Engineer: A tyrosine on a strand of bacterial orotate phosphoribosyltransferase meets a loop of this 93-residue minibinder.

The target is MADANRERLKEILQKKSLLRGDFTLTSGKKSTYYIDARLTTLDAEGVNLIGTIFLEEIKKDSSINAVGGPTMGADPIVGSVLALSHEAGYPLVGFLVRKQEKGHGTAKLIEGNLKPGDKVVMIEDVVTTGGSVIKAINAVRDSGAEVSKLLVIVDREEGAKSKFEEMGVKFFSIFQIRELL

The starting binder is GRKLIVKLYNNGELVITVTHPFDGDIIIPKVTLPEDLSEYPYSISETLKMLLEAAKSGSEEEFMEKIEKIKKYAEDNGVEFIDREVPLDEPNQ

Here is the predicted structure of the unmutated complex.
């Protein structure tokens, strides 16, 4: 059952989100792939599978009561998890974290229903080095919430896992990029 | 071979160069991309996917029919599509 959901999601990601080719990035680096997870997270079947897998992971720690992530990659995923949590009788509180160009102090970046003291799972669609997600985690912590875990669809295996573990944030990815190639 | 230069972003320049030498073979185009498309409209990723599929065409006629459909998709979704051929030995501009 869980393996079947994962295998179907892999097929959708490979068909919709993964572009294969002979790419030269503007940095000069070469790549055989490019990925835009939005092509899957805005697909009805894709986002339902992602939400199902992530809700199962969230439920492993009954102290988790909130789910959120940086906009706009997290938005459809958070919506899916929230809807499924309601259906399961496991209501979660949802939030999103706005991008900040240059902020001062504790400017409010958080949209939604997050409260101080909430224990949070963070969501992201694809993670590389983790820099943008780290900023979102820090904003959530500054609001008085505890960040327990980060869930991502795809880890591009560029060093993000060890960074999050050093911050005291557990890390779960549905796929590593090499599984999709 | 001929180059097809596609400009896929109308608020700033994002240039994707697709090379399709016409000889009847299916050729995967060389594509120059930014590191991260997440700051660009969703339709740019869809357009790129359609261009890569079109590059698998078995004839120039089939390829150009697909390009016309891709152009309409891009225009309908607010993505500027400029296609032009350039000479093989074009001087610097």
């Amino acid at each position: 059952m869980a393996d079947a959901n994962r295998e179907r999601l892999k097929e959708i990601l490979q068909k919709k989100s993964l572009l294969r080719g002979d790419f030269t990035l503007t940095s000069g680096k070469k790549s055989t792939y490019y990925i835009d997870a939005r092509l899957t997270t805005l697909d009805a079947e894709g986002v339902n599978l992602i939400g199902t897998i992530f809700l199962e992971e969230i439920k492993k720690d009954s102290s988790i009561n909130a789910v959120g992530g940086p906009t706009m990659g997290a938005d459809p995923i958070v919506g899916s998890v929230l809807a499924l949590s309601h259906e399961a009788g496991y209501p979660l509180v949802g939030f999103l974290v706005r991008k900040q160009e240059k902020g001062h102090g504790t400017a409010k970046l958080i949209e939604g229903n997050l409260k101080p003291g909430d224990k949070v799972v963070m969501i992201e669609d694809v993670v590389t080095t983790g820099g943008s997600v780290i900023k979102a985690i820090n904003a959530v912590r500054d609001s008085g919430a505890e960040v327990s875990k980060l869930l991502v669809i795809v880890d591009r295996e560029e060093g993000a896992k060890s960074k999050f573990e050093e911050m005291g944030v557990k890390f779960f990815s549905i796929f590593q990029i090499r599984e999709l190639l | 071979g001929r180059k097809l230069i596609v400009k896929l972003y109308n608020n700033g320049e994002l240039v994707i160069t697709v090379t399709h030498p016409f000889d009847g073979d299916i050729i995967i185009p060389k594509v120059t991309l930014p590191e991260d498309l997440s700051e660009y409209p969703y339709s740019i990723s869809e357009t790129l996917k359609m261009l890569l599929e079109a590059a698998k065409s078995g004839s120039e006629e089939e390829f150009m029919e697909k390009i016309e459909k891709i152009k309409k998709y891009a225009e309908d979704n607010g993505v500027e599509f400029i296609d032009r051929e350039v000479p093989l030995d074009e001087p610097n501009q």

Analyst: That is the target's Y34, between its D22–S27 stretch and a helix carrying R38, L39 and L42. All structures and binding effects here are computed, not measured.

Engineer: Each mutant builds on the parent, the best design so far. Mutations are always the binder's, and the residues they contact are the target's. Take E35H, K49A and L52A. E35 contacts L25, S27 and Y34, K49 bonds to K15's backbone, and L52 rests on L19 and F23. Is a gain in binding predicted?

Analyst: No, a loss, with no reliable pose. Removing polar and hydrophobic contacts together may cost too much.

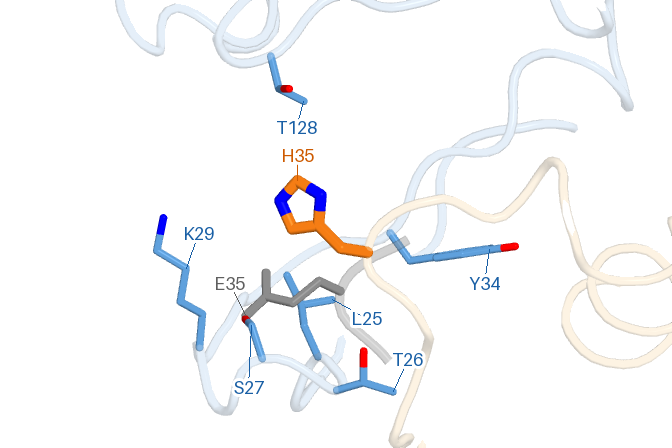
E35H near target L25, S27 and Y34, with the old side chain gray, the new orange and target residues blue. Dashes in these pictures mark polar contacts in a single prediction; the description keeps to bonds found in a majority of the models.

Engineer: D36F, Y42K and E46S? Binder D36 bonds to Y34 through its backbone, Y42 lies against R38, L39 and L42, and E46 grazes L39. Tighter, looser or the same?

Analyst: Looser, as modelled, and the placement is uncertain. Lysine beside R38 may be repelled.

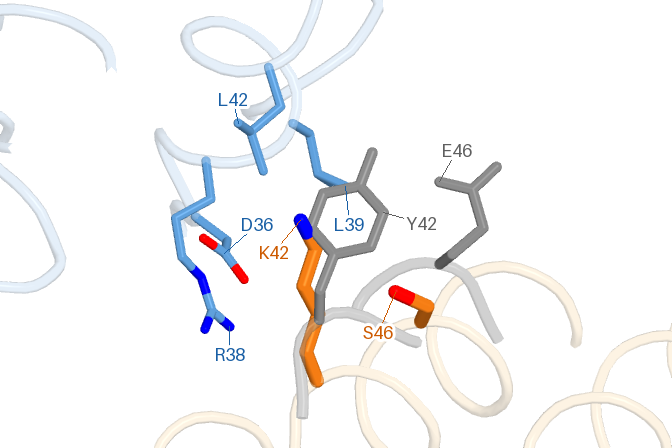
Y42K and E46S, overlaid on the parent's pose, near target R38, L39 and L42.

Engineer: L37 contacts Y34, S45 hydrogen-bonds to target D36, and L52 covers L19 and F23. Will L37E, S45H and L52I weaken binding?

Analyst: Yes, it is predicted to weaken, without a dependable pose. Glutamate may be a poor partner for Y34's ring.

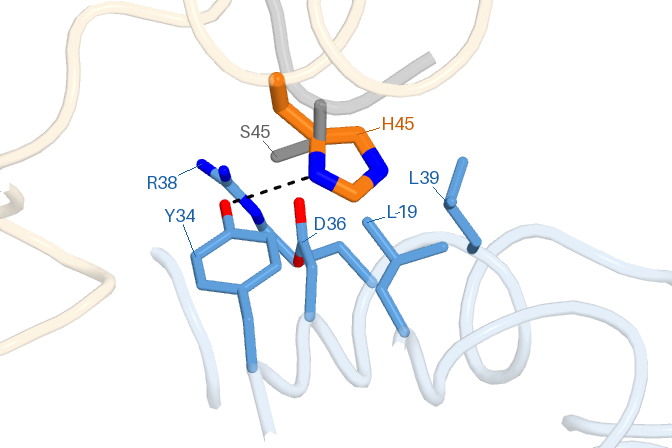
S45H near target Y34 and D36.

Engineer: I only have budget for improvements. Do E35D, L37F and E39S qualify? E35 and L37 both contact Y34, while E39 has no lasting partner.

Analyst: They don't; predicted binding falls. No trustworthy pose emerges to show why.

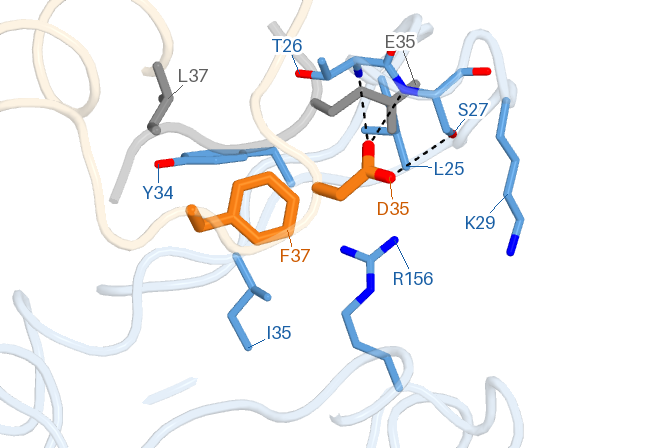
E35D and L37F near target L25, S27 and Y34.

Engineer: Would L37S, E39I and P41G gain binding? L37 leans on Y34, E39 is free, and P41 brushes R38.

Analyst: No, they are expected to lose it, and the pose is unresolved. Serine and glycine could leave the loop too flexible.

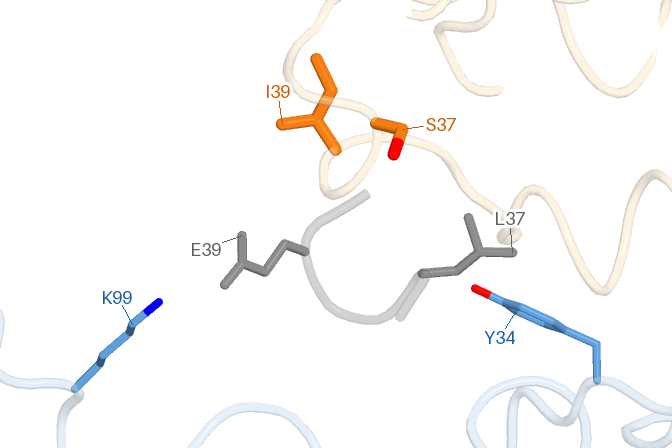
L37S and E39I, overlaid on the parent's pose, near target Y34 and K99.

Engineer: Your verdict on E35D, E46Y and D83Y? E35 reaches L25, S27 and Y34, E46 skims L39, and D83 has no steady contact.

Analyst: Tighter in the prediction, so this becomes the parent. D35 hydrogen-bonds to T26 and S27, Y46 packs against L39, and Y83 stays unengaged. Shorter aspartate may suit that hydroxyl-rich loop, though it didn't rescue the earlier mutant carrying it.

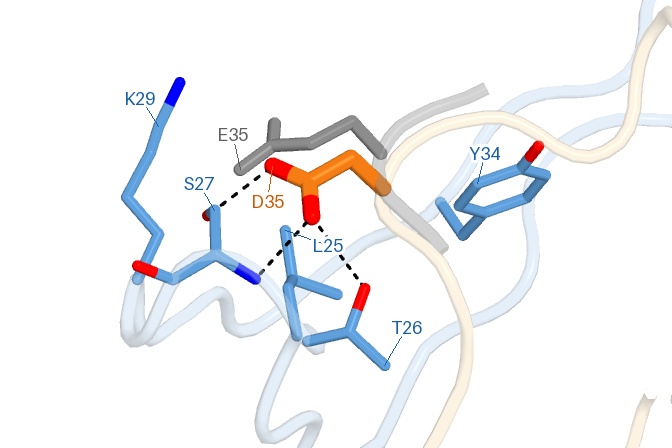
E35D near target L25, T26 and S27.

Engineer: I26, D76 and P91 make no steady target contact. Will I26E, D76E and P91E loosen binding?

Analyst: No, predicted binding is far tighter, and all three carry forward. The contacts don't explain it: none of the glutamates engages the target, and K49 even loses its bond to K15.

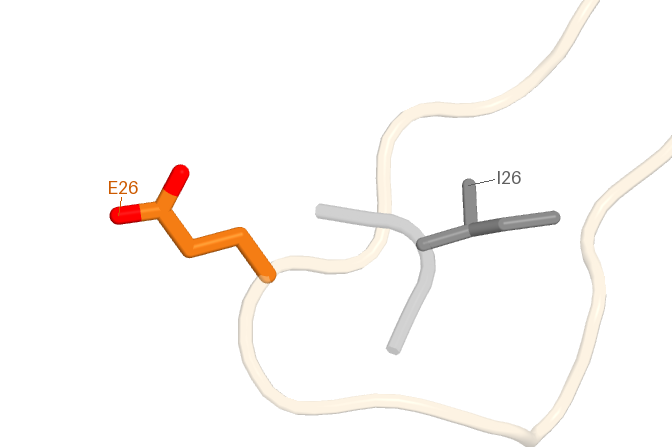
I26E, with the old binder overlaid on the new pose and no target residue close enough to draw.

Engineer: Are V31E, D36W and Y40D worth funding? V31 pairs with the D22 and T24 backbone and touches F23. The backbones of binder D36 and Y40 bond to Y34 and R38, respectively.

Analyst: No, computed binding drops sharply, with no credible pose. A charge against F23 could disrupt the strand pairing.

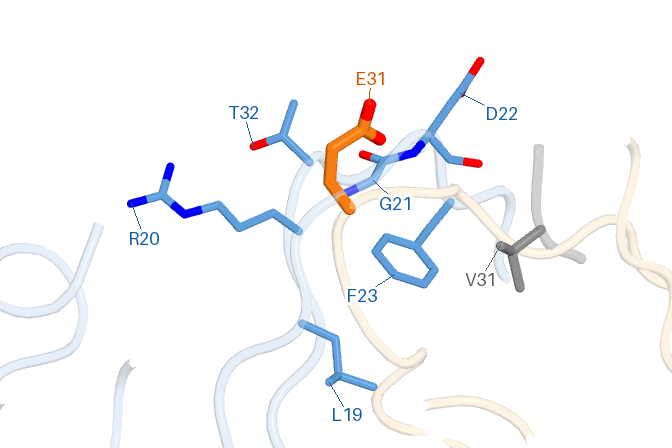
V31E, overlaid on the parent's pose, near target D22 and F23.

Engineer: Do P21I and L33G count as a gain? P21 has no steady contact. L33 packs against F23, L25 and Y34 and pairs with the T24 and T26 backbone.

Analyst: Yes, a predicted gain, making this the parent. G33 keeps the pairing and adds a backbone bond to Y34, which L48 now also touches. Losing the side chain may let Y34 settle closer, though I21, still without contacts, could contribute.

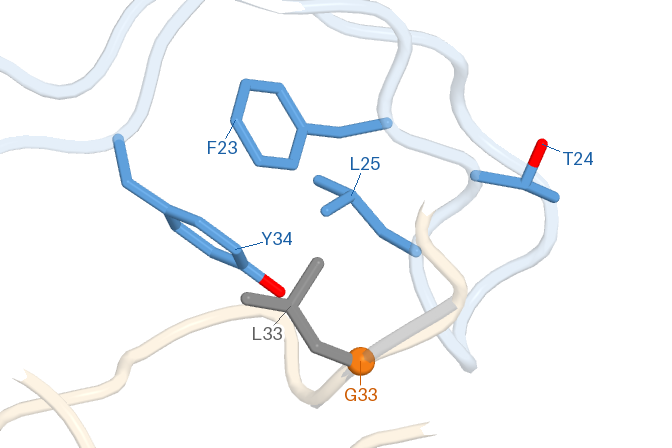
L33G near target F23, T24, L25 and Y34.

Engineer: K30 forms a salt bridge with D22, L37 rests on Y34, and P41 grazes R38. How do K30Y, L37F and P41K compare?

Analyst: Looser, by prediction. F37 and K41 keep similar contacts, but Y30 merely packs against D22, so the missing charge pair is a plausible cause.

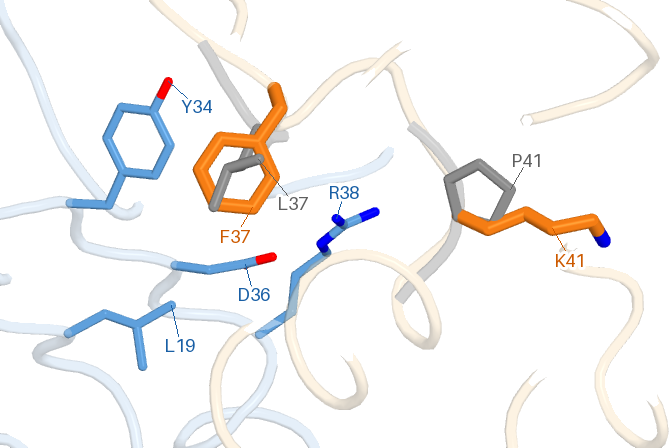
L37F and P41K near target Y34 and R38.

Engineer: P34 bonds to Y34, and Y40 to R38, each through its own backbone. Is the target held less tightly after P34R and Y40T?

Analyst: Yes, the prediction is weaker. Both bonds survive, but L52 leaves F23. Proline's stiffness may have helped shape the loop.

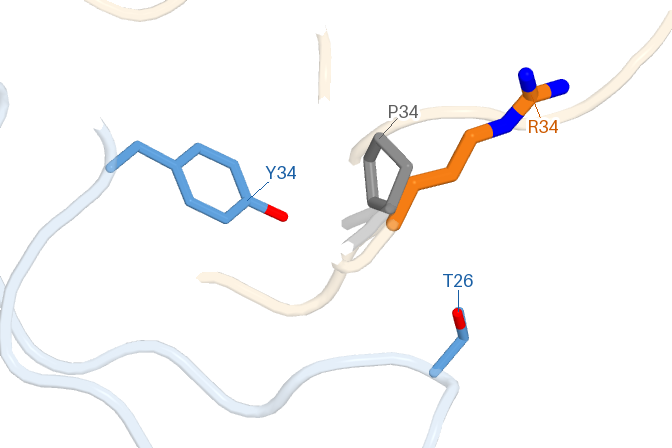
P34R near target T26 and Y34.

Engineer: Do T32F, S38W and L48W earn a place in the budget? T32 brushes T24, S38 brushes R38, and L48 sits on L19 and Y34.

Analyst: They don't; modelled binding falls steeply. F32 packs against T24 and T26, W48 trades L19 for F23, and G33 loses its Y34 bond. The extra bulk may displace Y34.

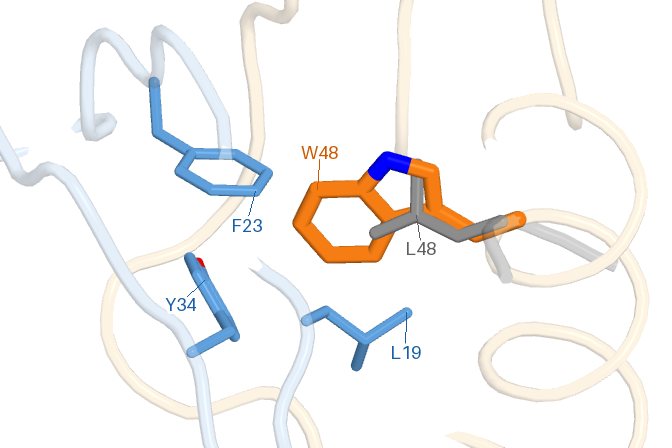
L48W near target L19, F23 and Y34.

Engineer: Is there a gain from L37N, Y42K and K49E? L37 touches Y34, and Y42 covers R38, L39 and L42. In this parent K49 bonds to K15 again and lies along K16 and L19.

Analyst: No, a large predicted loss, with no convincing pose. Less hydrophobic cover and altered charges could both matter.

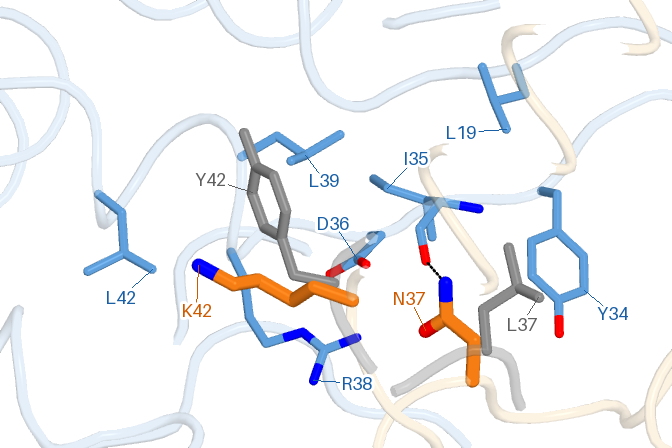
L37N and Y42K near target Y34, R38, L39 and L42.

Engineer: And your call on Y40M and Y42S? Y40's backbone bonds to R38, and Y42 spans R38, L39 and L42.

Analyst: About the same predicted binding, so the parent stays. M40 keeps the bond, while S42 only grazes R38. The ring at 42 seems dispensable, perhaps because new contacts, S45 with L39 and L52 with L19, compensate.

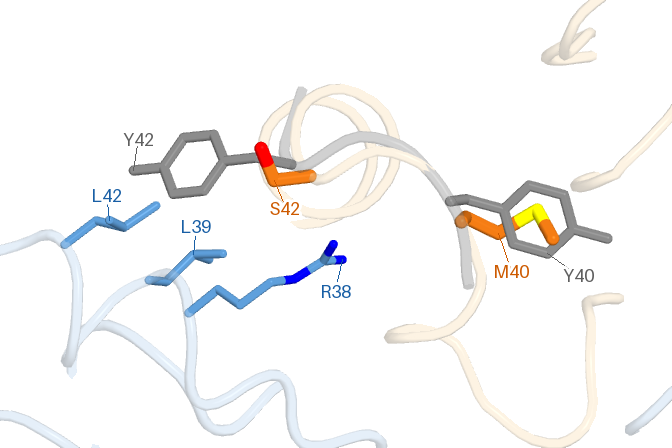
Y42S and Y40M near target R38, L39 and L42.

Engineer: Will P29Q, D35W and K49N weaken the hold? P29 skims D22, D35 hydrogen-bonds to T26 and S27, and K49 contacts K15, K16 and L19.

Analyst: Yes, greatly, in the prediction. W35 only leans on S27, N49 retains just L19, and K30's salt bridge goes. The lost polar contacts probably matter.

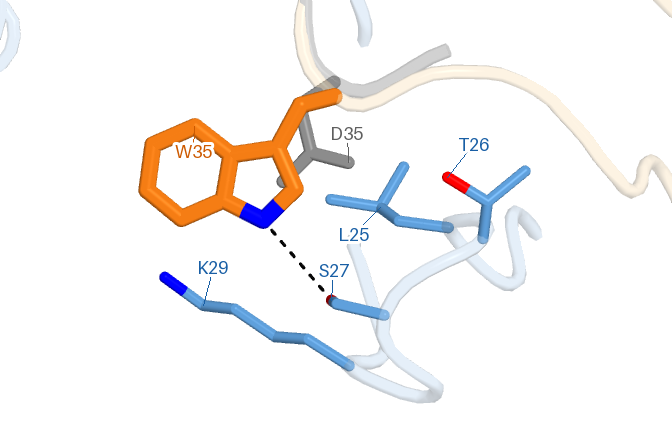
D35W near target L25, T26 and S27.

Engineer: V31 pairs with D22 and T24 beside F23, and S45 bonds to target D36. Would V31Y and S45N qualify as an improvement?

Analyst: No, expected binding is far lower. Both keep their contacts and Y31 adds L25, but G33 and P34 lose their bonds to Y34, and Y40 its bond to R38. Larger side chains may push the loop out of position.

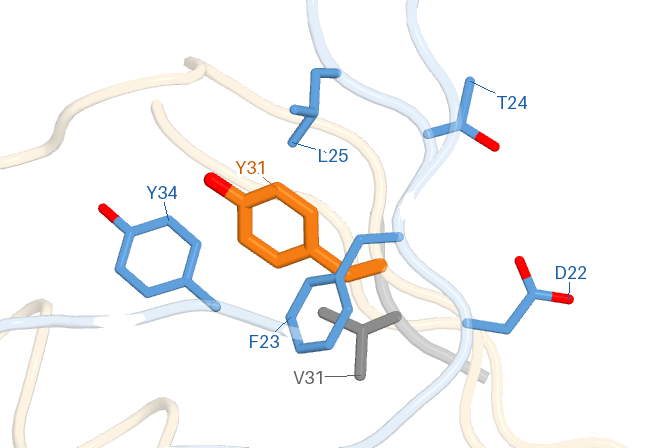
V31Y near target F23, T24 and L25.

Engineer: Should D35P, S38F and K49I be considered a gain? D35 grips T26 and S27, S38 grazes R38, and K49 reaches K15, K16 and L19.

Analyst: No, predicted binding is much weaker. P35 and F38 make only glancing contact, and I49 keeps just L19. Neither proline nor isoleucine can supply the old side-chain hydrogen bonds, which likely hurts.

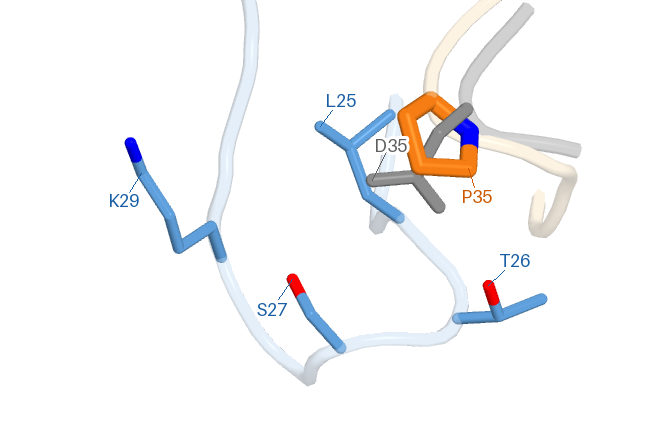
D35P near target L25, T26 and S27.

Engineer: Which design is best overall?

Analyst: The one carrying P21I, I26E, L33G, E35D, E46Y, D76E, D83Y and P91E. It has a confident modelled interface and is predicted to bind far better than the start.

Its sequence is GRKLIVKLYNNGELVITVTHIFDGDEIIPKVTGPDDLSEYPYSISYTLKMLLEAAKSGSEEEFMEKIEKIKKYAEENGVEFIYREVPLDEENQ

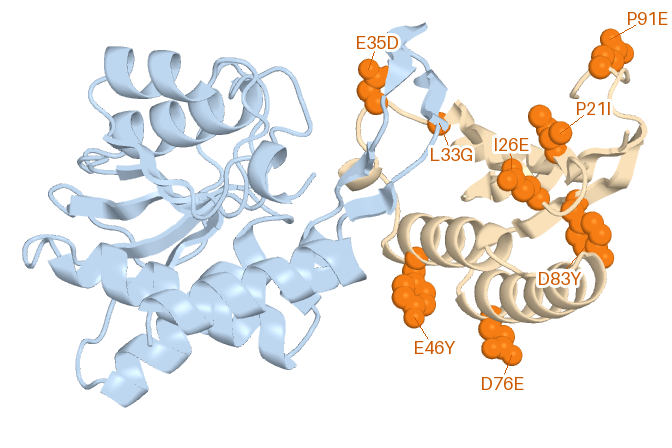
The final complex, with the target pale blue, the binder pale orange and changed side chains as orange spheres.

Engineer: What does this target want from a binder?

Analyst: The predictions favor a binder strand paired with the target's D22–T26 backbone, with a positive charge at binder position 30 for D22, compact valine at 31 for F23, and glycine at 33. The following loop does best with proline at 34, aspartate at 35 for T26 and S27, and leucine at 37 for Y34.

On the binder's helix, they favor small, polar S45 for target D36, Y46 against L39, leucines at 48 and 52 over L19, Y34 and F23, and lysine at 49 reaching K15. Positions 40 and 42 look more tolerant, although both mutants with lysine at 42 fare poorly.

They disfavor bulk at 31 or 48, polar residues at 37, and giving up hydrogen bonding at 35 and 49 together. Since mutations come in groups, each single-position preference remains an inference.